The target is a Crp/Fnr family transcriptional regulator from Chloroflexota.

Target sequence: MSVSIKDTFEIVMRSPLFQNLEPSICSEIIDAARPFHVASGEYYFHQGEPATSFYILVKGQVKLTQITPEGHQIIIKILGPGDGMGIIVALSGMDYLVAAEVVEDSLALGWNREVIRELMLRYPQLALNSMELIARRFAALQARLHEMATRRVEQRVARALLQLVRQFGEKSDEGVLINMPLSRQDLAEMTGTNLYQTSRILSKWEQAGYVQTNRKRVILREPHQLVTIAEDLSPR

Starting minibinder: SSSLFNKYVTEDDSEEDKEVAREMERDFDEIVDLILNPETSFNTIANAIRRYVDKYRGKVNSKLLAKVLLDLLIYLAKLYIKHV

Backbone model:
């Protein structure tokens, strides 16, 4: 379960929060963090809890989930190494809007709100970088809302798989493996549909030879077919 | 916002520094107005804050700029939460 100090630094430096900062300042910020190990199926935080900390994931995968007022669970985003969680709510002093559920045993670096604010007062570039991160998250939220309003379910499932390939994809002899546990229920929650529609779509694609599913993994055997579906391009 | 600016501007500062701080306060209030206007896009707000920082970097006390930027960041974070 250990990750070397060098590897931890390199992974955390992928975050936009560290852009345009001297390496010694980056080291100081990282040294102010505490490590958190959270097991699969457990949580960094729950929806509705007072937000006290910001985290950057070093190892593992985390689902950001939300229970809607109607009682449905949706997956807002899936995080991998280098991704941050909780900065917006920790800075504001409000409650977490999502739960951070661990998919695979994880390690994250965490900063409490007081530490983050003190560092931002000392190093204003960190605050500017955080503003850029918030702006990027607004853009992503708007894109997701537009997708839900305009795309058919089959398109949304294909686009979700292709996005996961960009985040977690690995080449293999059989195609492109999405290297994380990924259930049909997860895909339903990511795409705003139900288990039955998602299962029907995946079975259709599996029979066509486009995908292969086993042991919570998805392999895109013919990624180009999914691109055609995702873009709503002419058949063939 | 005004109390923050008053804290970092004293009678010992030059008249030029006091004038820059007052201009900075007016510009800050304009950005807050943008944030509070529901018609303003997030990109417009982000760009306005970037221009604000660029305008005053090196022209004012660095602690003042840092505190002002943190306040704007908190406003933006609260706006994001209300939108979600």
């Amino acid at each position: 379960m250990s990750v070397s100090i060098k590897d931890t630094f390199e992974i955390v430096m992928r975050s936009p929060l560290f852009q345009n900062l001297e390496p010694s300042i980056c080291s100081e910020i990282i040294d102010a963090a505490r490590p958190f190990h959270v097991a699969s199926g457990e949580y960094y935080f729950h929806q509705g809890e007072p937000a006290t900390s910001f985290y950057i994931l070093v190892k593992g995968q985390v689902k950001l989930t939300q229970i809607t007022p109607e009682g449905h669970q949706i997956i807002i985003k899936i995080l991998g190494p280098g991704d941050g969680m909780g900065i917006i709510v920790a800075l504001s002093g409000m409650d977490y809007l999502v739960a951070a559920e661990v998919v695979e045993d994880s390690l994250a670096l965490g900063w409490n709100r007081e530490v983050i604010r003190e560092l931002m007062l000392r190093y204003p570039q960190l605050a500017l970088n955080s503003m850029e991160l918030i702006a990027r998250r607004f853009a992503a939220l708007q894109a997701r809302l537009h997708e839900m309003a305009t795309r058919r379910v089959e398109q949304r499932v294909a686009r979700a798989l292709l996005q996961l390939v960009r985040q977690f994809g690995e080449k293999s002899d059989e195609g492109v493996l999405i290297n994380m546990p990924l259930s049909r229920q997860d895909l339903a929650e990511m795409t705003g549909t139900n288990l039955y529609q998602t299962s029907r779509i995946l079975s259709k694609w599996e029979q066509a030879g486009y995908v292969q599913t086993n042991r919570k993994r998805v392999i895109l055997r013919e990624p180009h077919q999914l691109v055609t579906i995702a873009e709503d391009l002419s058949p063939r | 916002s005004s109390s923050l600016f008053n804290k970092y501007v004293t009678e010992d500062d030059s008249e030029e520094d006091k004038e820059v701080a007052r201009e900075m306060e007016r510009d800050f209030d304009e950005i807050v107005d943008l944030i509070l206007n529901p018609e303003t896009s997030f990109n417009t707000i982000a760009n306005a804050i970037r221009r604000y920082v660029d305008k005053y970097r090196g022209k004012v006390n660095s602690k003042l700029l840092a505190k002002v930027l943190l306040d704007l960041l908190i406003y933006l974070a609260k706006l994001y939460i209300k939108h979600v």

Every structure and every effect on binding described here is computed, not measured.

## Mutant 1: L70W, A77W

Problem: In the binder's fourth helix, Leu70 rests against target Arg117 and Leu121, and Ala77 against Ile88. Are two tryptophans predicted to improve on the start?

Solution: No, they are a large step backward, and the starting design stays. No reliable pose emerges, but the bulky rings may crowd the interface.

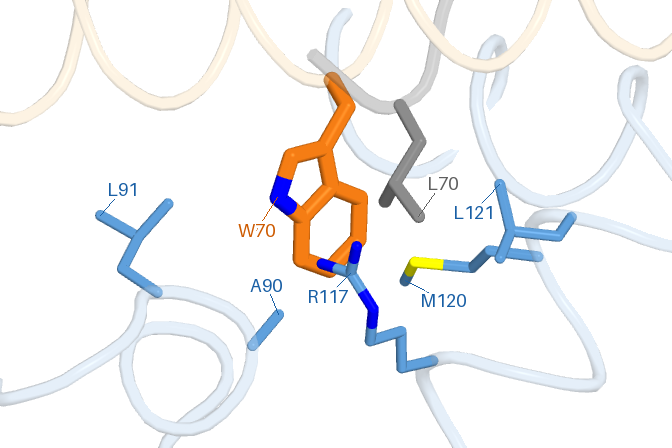
L70W near target Arg117, Met120 and Leu121, with the old side chain gray, the new one orange and target residues blue. Throughout, dashed lines are the polar contacts of just the one model drawn; only those that persist from model to model count as bonds in the text.

## Mutant 2: R57T, A66W

Problem: The binder's loop residue Arg57 grazes target Gln125 and Leu128, while Ala66, in helix 4, meets Leu121 and Pro124. Would these mutations mature affinity?

Solution: No, they erode predicted affinity. The binder cannot be placed with confidence, so contacts offer no explanation.

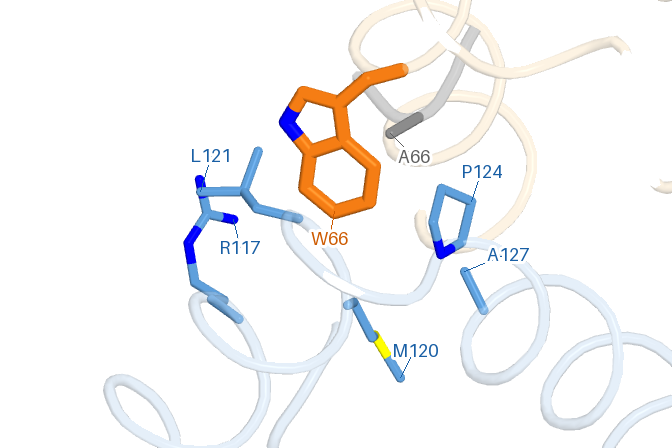
A66W beside target Leu121 and Pro124.

## Mutant 3: I49L, I74F

Problem: Binder Ile49, in helix 3, leans on target Met131, and Ile74, in helix 4, brushes Leu91 and Arg117. Does this pair make the binder stickier?

Solution: No, it is predicted to be less sticky. The pose is uncertain, and neither mutation can be singled out.

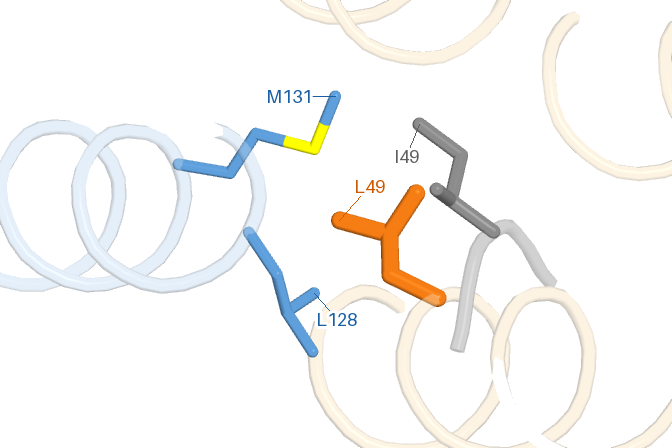
I49L beside target Leu128 and Met131.

## Mutant 4: I49L, L73W

Problem: Binder Ile49 touches target Met131, while Leu73, in helix 4, nestles among Leu91, Met120, Ala127, Ser130, Met131 and Ile134. What happens to affinity when both change?

Solution: Predicted affinity falls, with no dependable pose. Tryptophan may overfill the pocket, though I49L, present in two losing mutants, could also be responsible.

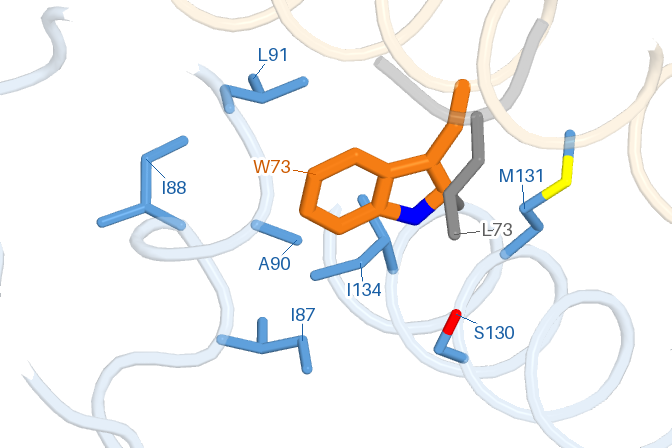
L73W among target Leu91, Ser130, Met131 and Ile134.

## Mutant 5: F42I, I74E

Problem: Binder Phe42, in helix 3, lies against target Phe138, and Ile74 only skims Leu91 and Arg117. Is this mutant the better binder?

Solution: Yes, it is predicted to be far better, and both mutations are carried forward. Ile42 contacts target Phe138, Leu141 and Gln142, and Glu74 forms a salt bridge with Arg117. Binder Asn43, Ile45 and Ala46 gain contacts, while Val84 loses target Leu97. Charge pairing and a closer fit of helix 3 may both help, but their shares cannot be separated.

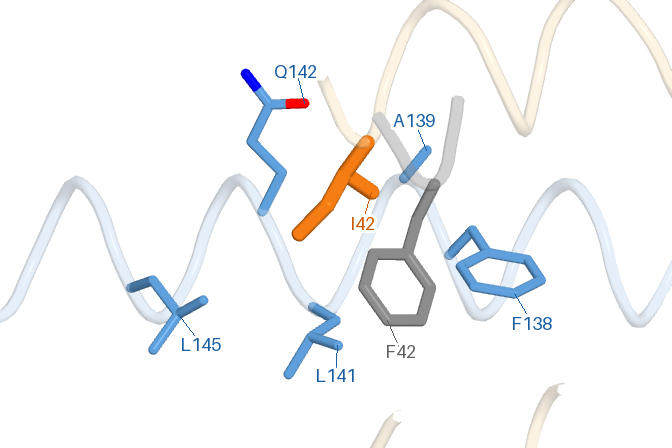
F42I near target Phe138, Leu141 and Gln142, with the old binder laid onto the new pose.

## Mutant 6: V53I, L76K

Problem: Binder Val53, in helix 3, touches target Leu128 and Met131, and Leu76, in helix 4, touches Met131 and Ile134. Do these mutations improve on the best design so far?

Solution: No, the prediction is a long step backward, without a trustworthy pose. Lysine's charge plausibly suits this nonpolar patch poorly.

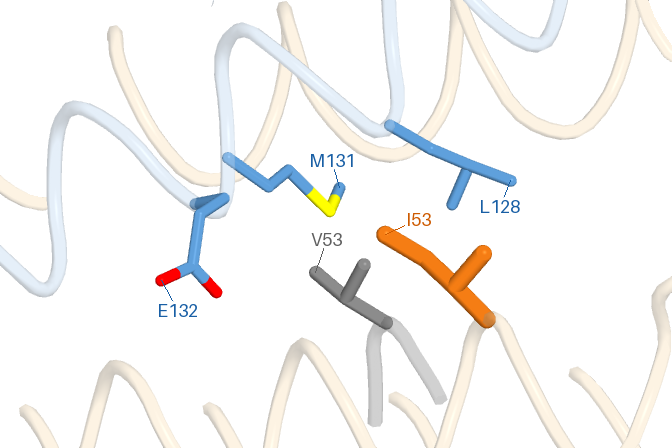
V53I near target Leu128, Met131 and Glu132, overlaid on the earlier design's pose.

## Mutant 7: R57M, K67A

Problem: Binder Arg57 lightly touches target Asn20, Gln125 and Leu128, and Lys67, in helix 4, lies against Leu121. Would removing both charges mature affinity?

Solution: No, predicted affinity erodes sharply. The pose is unresolved, and the modest original contacts do not explain so large a loss.

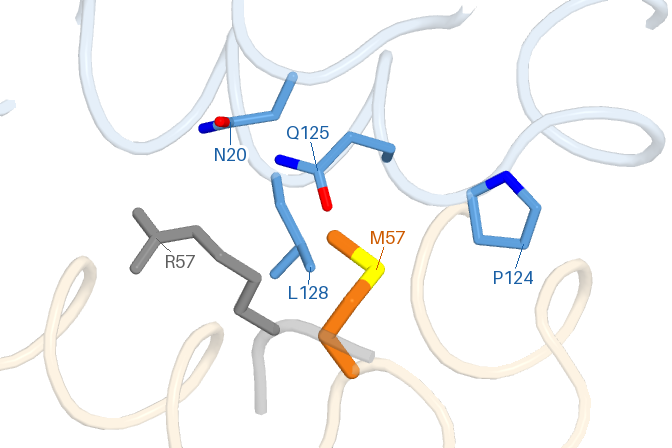
R57M near target Asn20, Gln125 and Leu128, overlaid on the earlier design's pose.

## Mutant 8: A66D, L76A

Problem: Binder Ala66 meets target Leu121 and Pro124, and Leu76 meets Met131 and Ile134. Do aspartate and alanine make the binder stickier?

Solution: No, it is modelled as far less sticky. Both new residues make only glancing contact, and the binder shifts. Its Glu74 gains hydrogen bonds to target Ser92, but Ile42 trades Phe138, Leu141 and Gln142 for Ala135. Lost nonpolar packing is the likely cost.

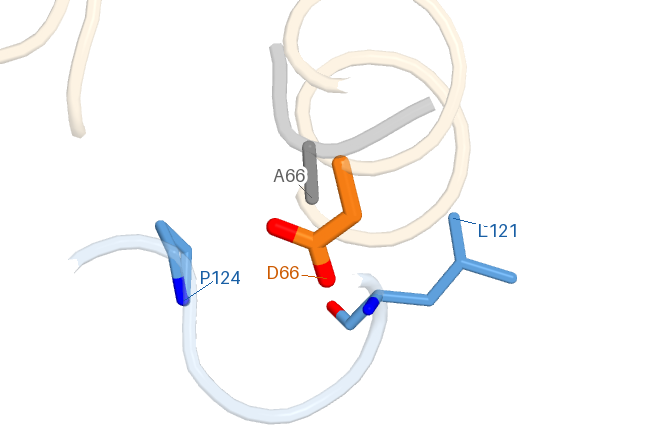
A66D beside target Leu121 and Pro124.

## Mutant 9: L70R, L76Y

Problem: Binder Leu70 contacts target Arg117, Met120 and Leu121, while Leu76 contacts Met131 and Ile134. What happens to affinity with arginine and tyrosine here?

Solution: Predicted affinity falls steeply. In a shifted pose, Arg70 touches target Met131 and lies near Arg117, while Tyr76 meets Phe138. Repulsion between the arginines and disturbed packing may outweigh a new salt bridge from binder Arg57 to target Glu132.

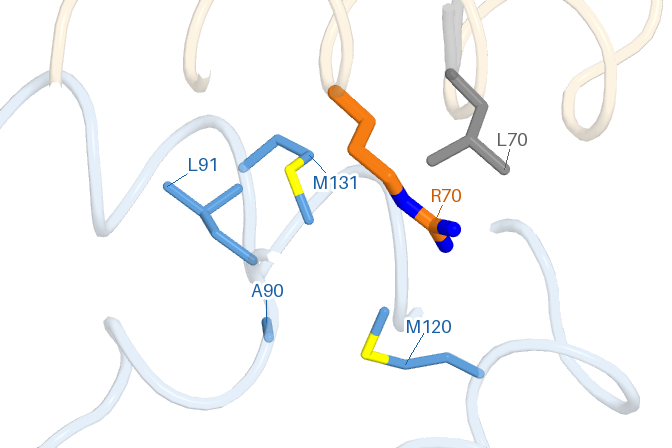
L70R near target Leu91, Met120 and Met131, with the old binder laid onto the new pose.

## Mutant 10: L69F, L70P

Problem: Binder Leu69 sits against target Pro124, Ala127, Leu128 and Met131, and its neighbour Leu70 against Arg117, Met120 and Leu121. Is this version the better binder?

Solution: No, it is predicted to be much poorer. Phe69 loses target Pro124 and Pro70 loses Arg117, which instead pairs with binder Asp71. Proline lacks the backbone hydrogen a helix relies on, so it may also distort helix 4.

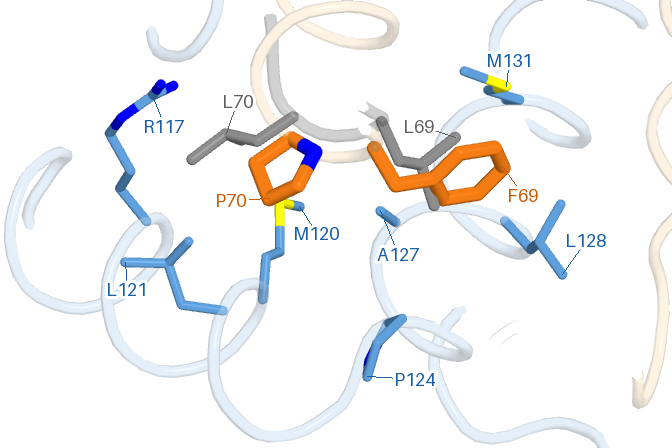
L69F and L70P facing target Arg117, Leu121, Pro124 and Leu128.

## Mutant 11: A66R, I81L

Problem: Binder Ala66 touches target Leu121 and Pro124, and Ile81, late in helix 4, touches Ile88, Val89, Met94 and Leu97. Is an improvement predicted?

Solution: Yes, and this becomes the best design so far. Arg66 keeps alanine's contacts and adds hydrogen bonds to the backbone of target Leu121 and Arg122. Leu81 keeps isoleucine's partners, while binder Asn43 and Lys67 lose contacts. The hydrogen bonds are a plausible reason, though leucine may also fit better.

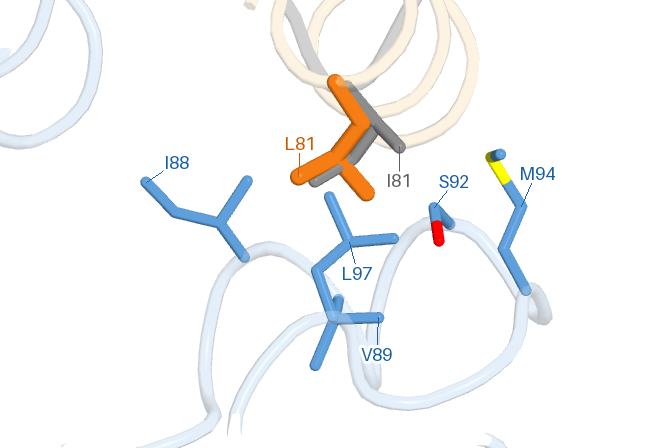
I81L among target Ile88, Val89, Met94 and Leu97.

## Mutant 12: R66F, L70V

Problem: Binder Arg66 bonds to the backbone of target Leu121 and Arg122, and Leu70 rests on Arg117, Met120 and Leu121. Would this pair mature affinity?

Solution: No, computed affinity erodes badly. No convincing pose appears, but phenylalanine cannot supply those hydrogen bonds, and valine may fit less well than leucine.

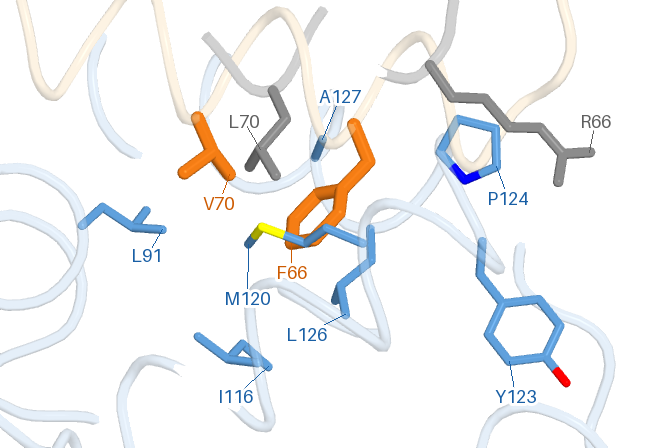
R66F and L70V near target Leu91, Met120 and Pro124, overlaid on the earlier design's pose.

## Mutant 13: I42M, R57I

Problem: Binder Ile42 contacts target Phe138, Leu141 and Gln142, while Arg57 skims Asn20, Gln125 and Leu128. Is this mutant stickier?

Solution: No, it is predicted to be much less sticky. The binder shifts, bringing Met42 to target Ala139 and Ile57 to Pro124 and Gln125. Binder Ile45, Ala46 and Ile49 lose contacts, suggesting that helix 3 is unseated.

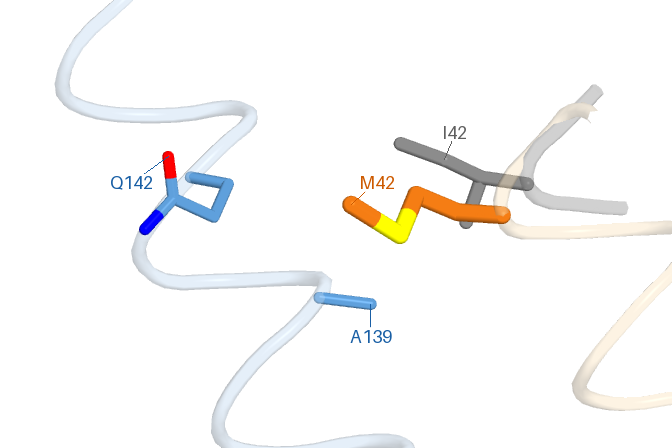
I42M near target Ala139 and Gln142, with the old binder laid onto the new pose.

## Mutant 14: E74K, L81Q

Problem: Binder Glu74 now forms salt bridges with target Arg113 and Arg117, and Leu81 meets Ile88, Val89, Met94 and Leu97. What happens to affinity when both are replaced?

Solution: Predicted affinity falls. Lys74 loses the bridges and puts positive charge near target Arg117. Gln81 keeps leucine's partners, but is polar among nonpolar neighbours. Either mismatch could contribute.

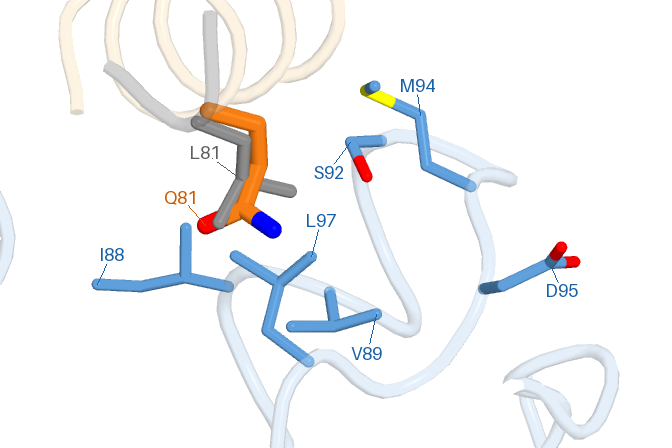
L81Q among target Ile88, Val89, Met94 and Leu97.

## Mutant 15: R66H, L76A

Problem: Binder Arg66 reaches the backbone of target Leu121 and Arg122, and Leu76 covers Met131 and Ile134. Does this mutant bind better than the best design so far?

Solution: No, it is predicted to bind far more poorly, and its placement is unclear. Histidine may not reach the backbone, and alanine probably leaves a gap.

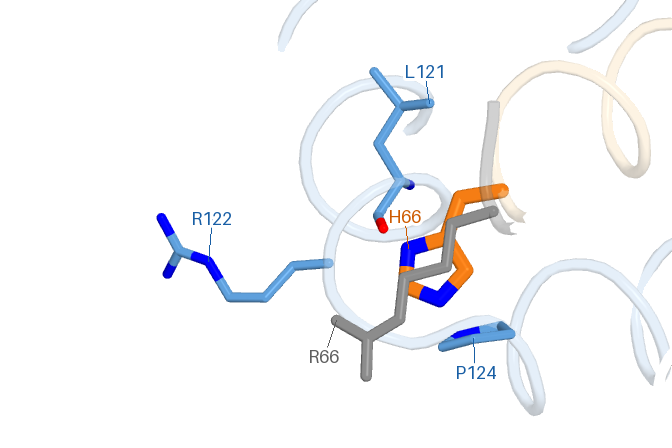
R66H beside target Leu121, Arg122 and Pro124.

## What the predictions favor

The best design overall is mutant 11, carrying F42I, A66R, I74E and I81L. It is predicted to bind far better than the start, with a confidently modelled interface.

Final sequence: SSSLFNKYVTEDDSEEDKEVAREMERDFDEIVDLILNPETSINTIANAIRRYVDKYRGKVNSKLLRKVLLDLLEYLAKLYLKHV

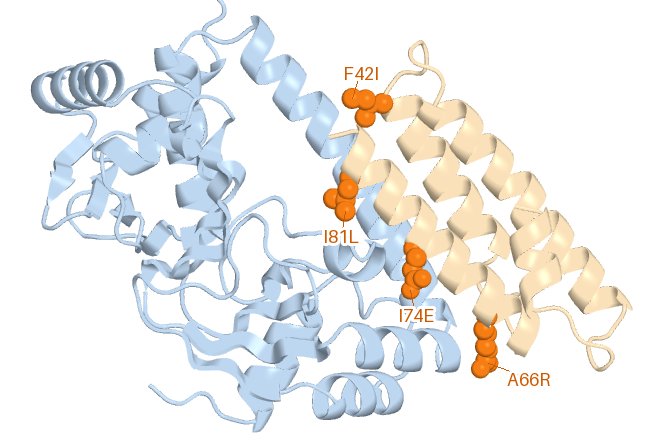
The final complex, with the target pale blue, the binder pale orange and the side chains changed from the start as orange spheres.

The predictions favor two binder helices laid on a largely nonpolar target surface. Helix 3 offers branched hydrophobic side chains at 42, 45, 49 and 53 to the stretch bearing target Leu128, Met131 and Phe138. Helix 4 supplies leucines at 69, 70, 73, 76 and 81, a small Ala77 and an aromatic Tyr80.

Around that core, they favor matched polar partners: an acid at binder position 74 for target Arg113 and Arg117, Arg50 for target Glu132, and a long hydrogen bond donor at 66 for the backbone of target Leu121 and Arg122.

They disfavor tryptophan in the binder's nonpolar contact face, positive charge near target Arg117, and replacement of binder Leu70, Leu76 or even the lightly engaged Arg57. Because every mutant changes two positions, each preference for a single residue remains an inference.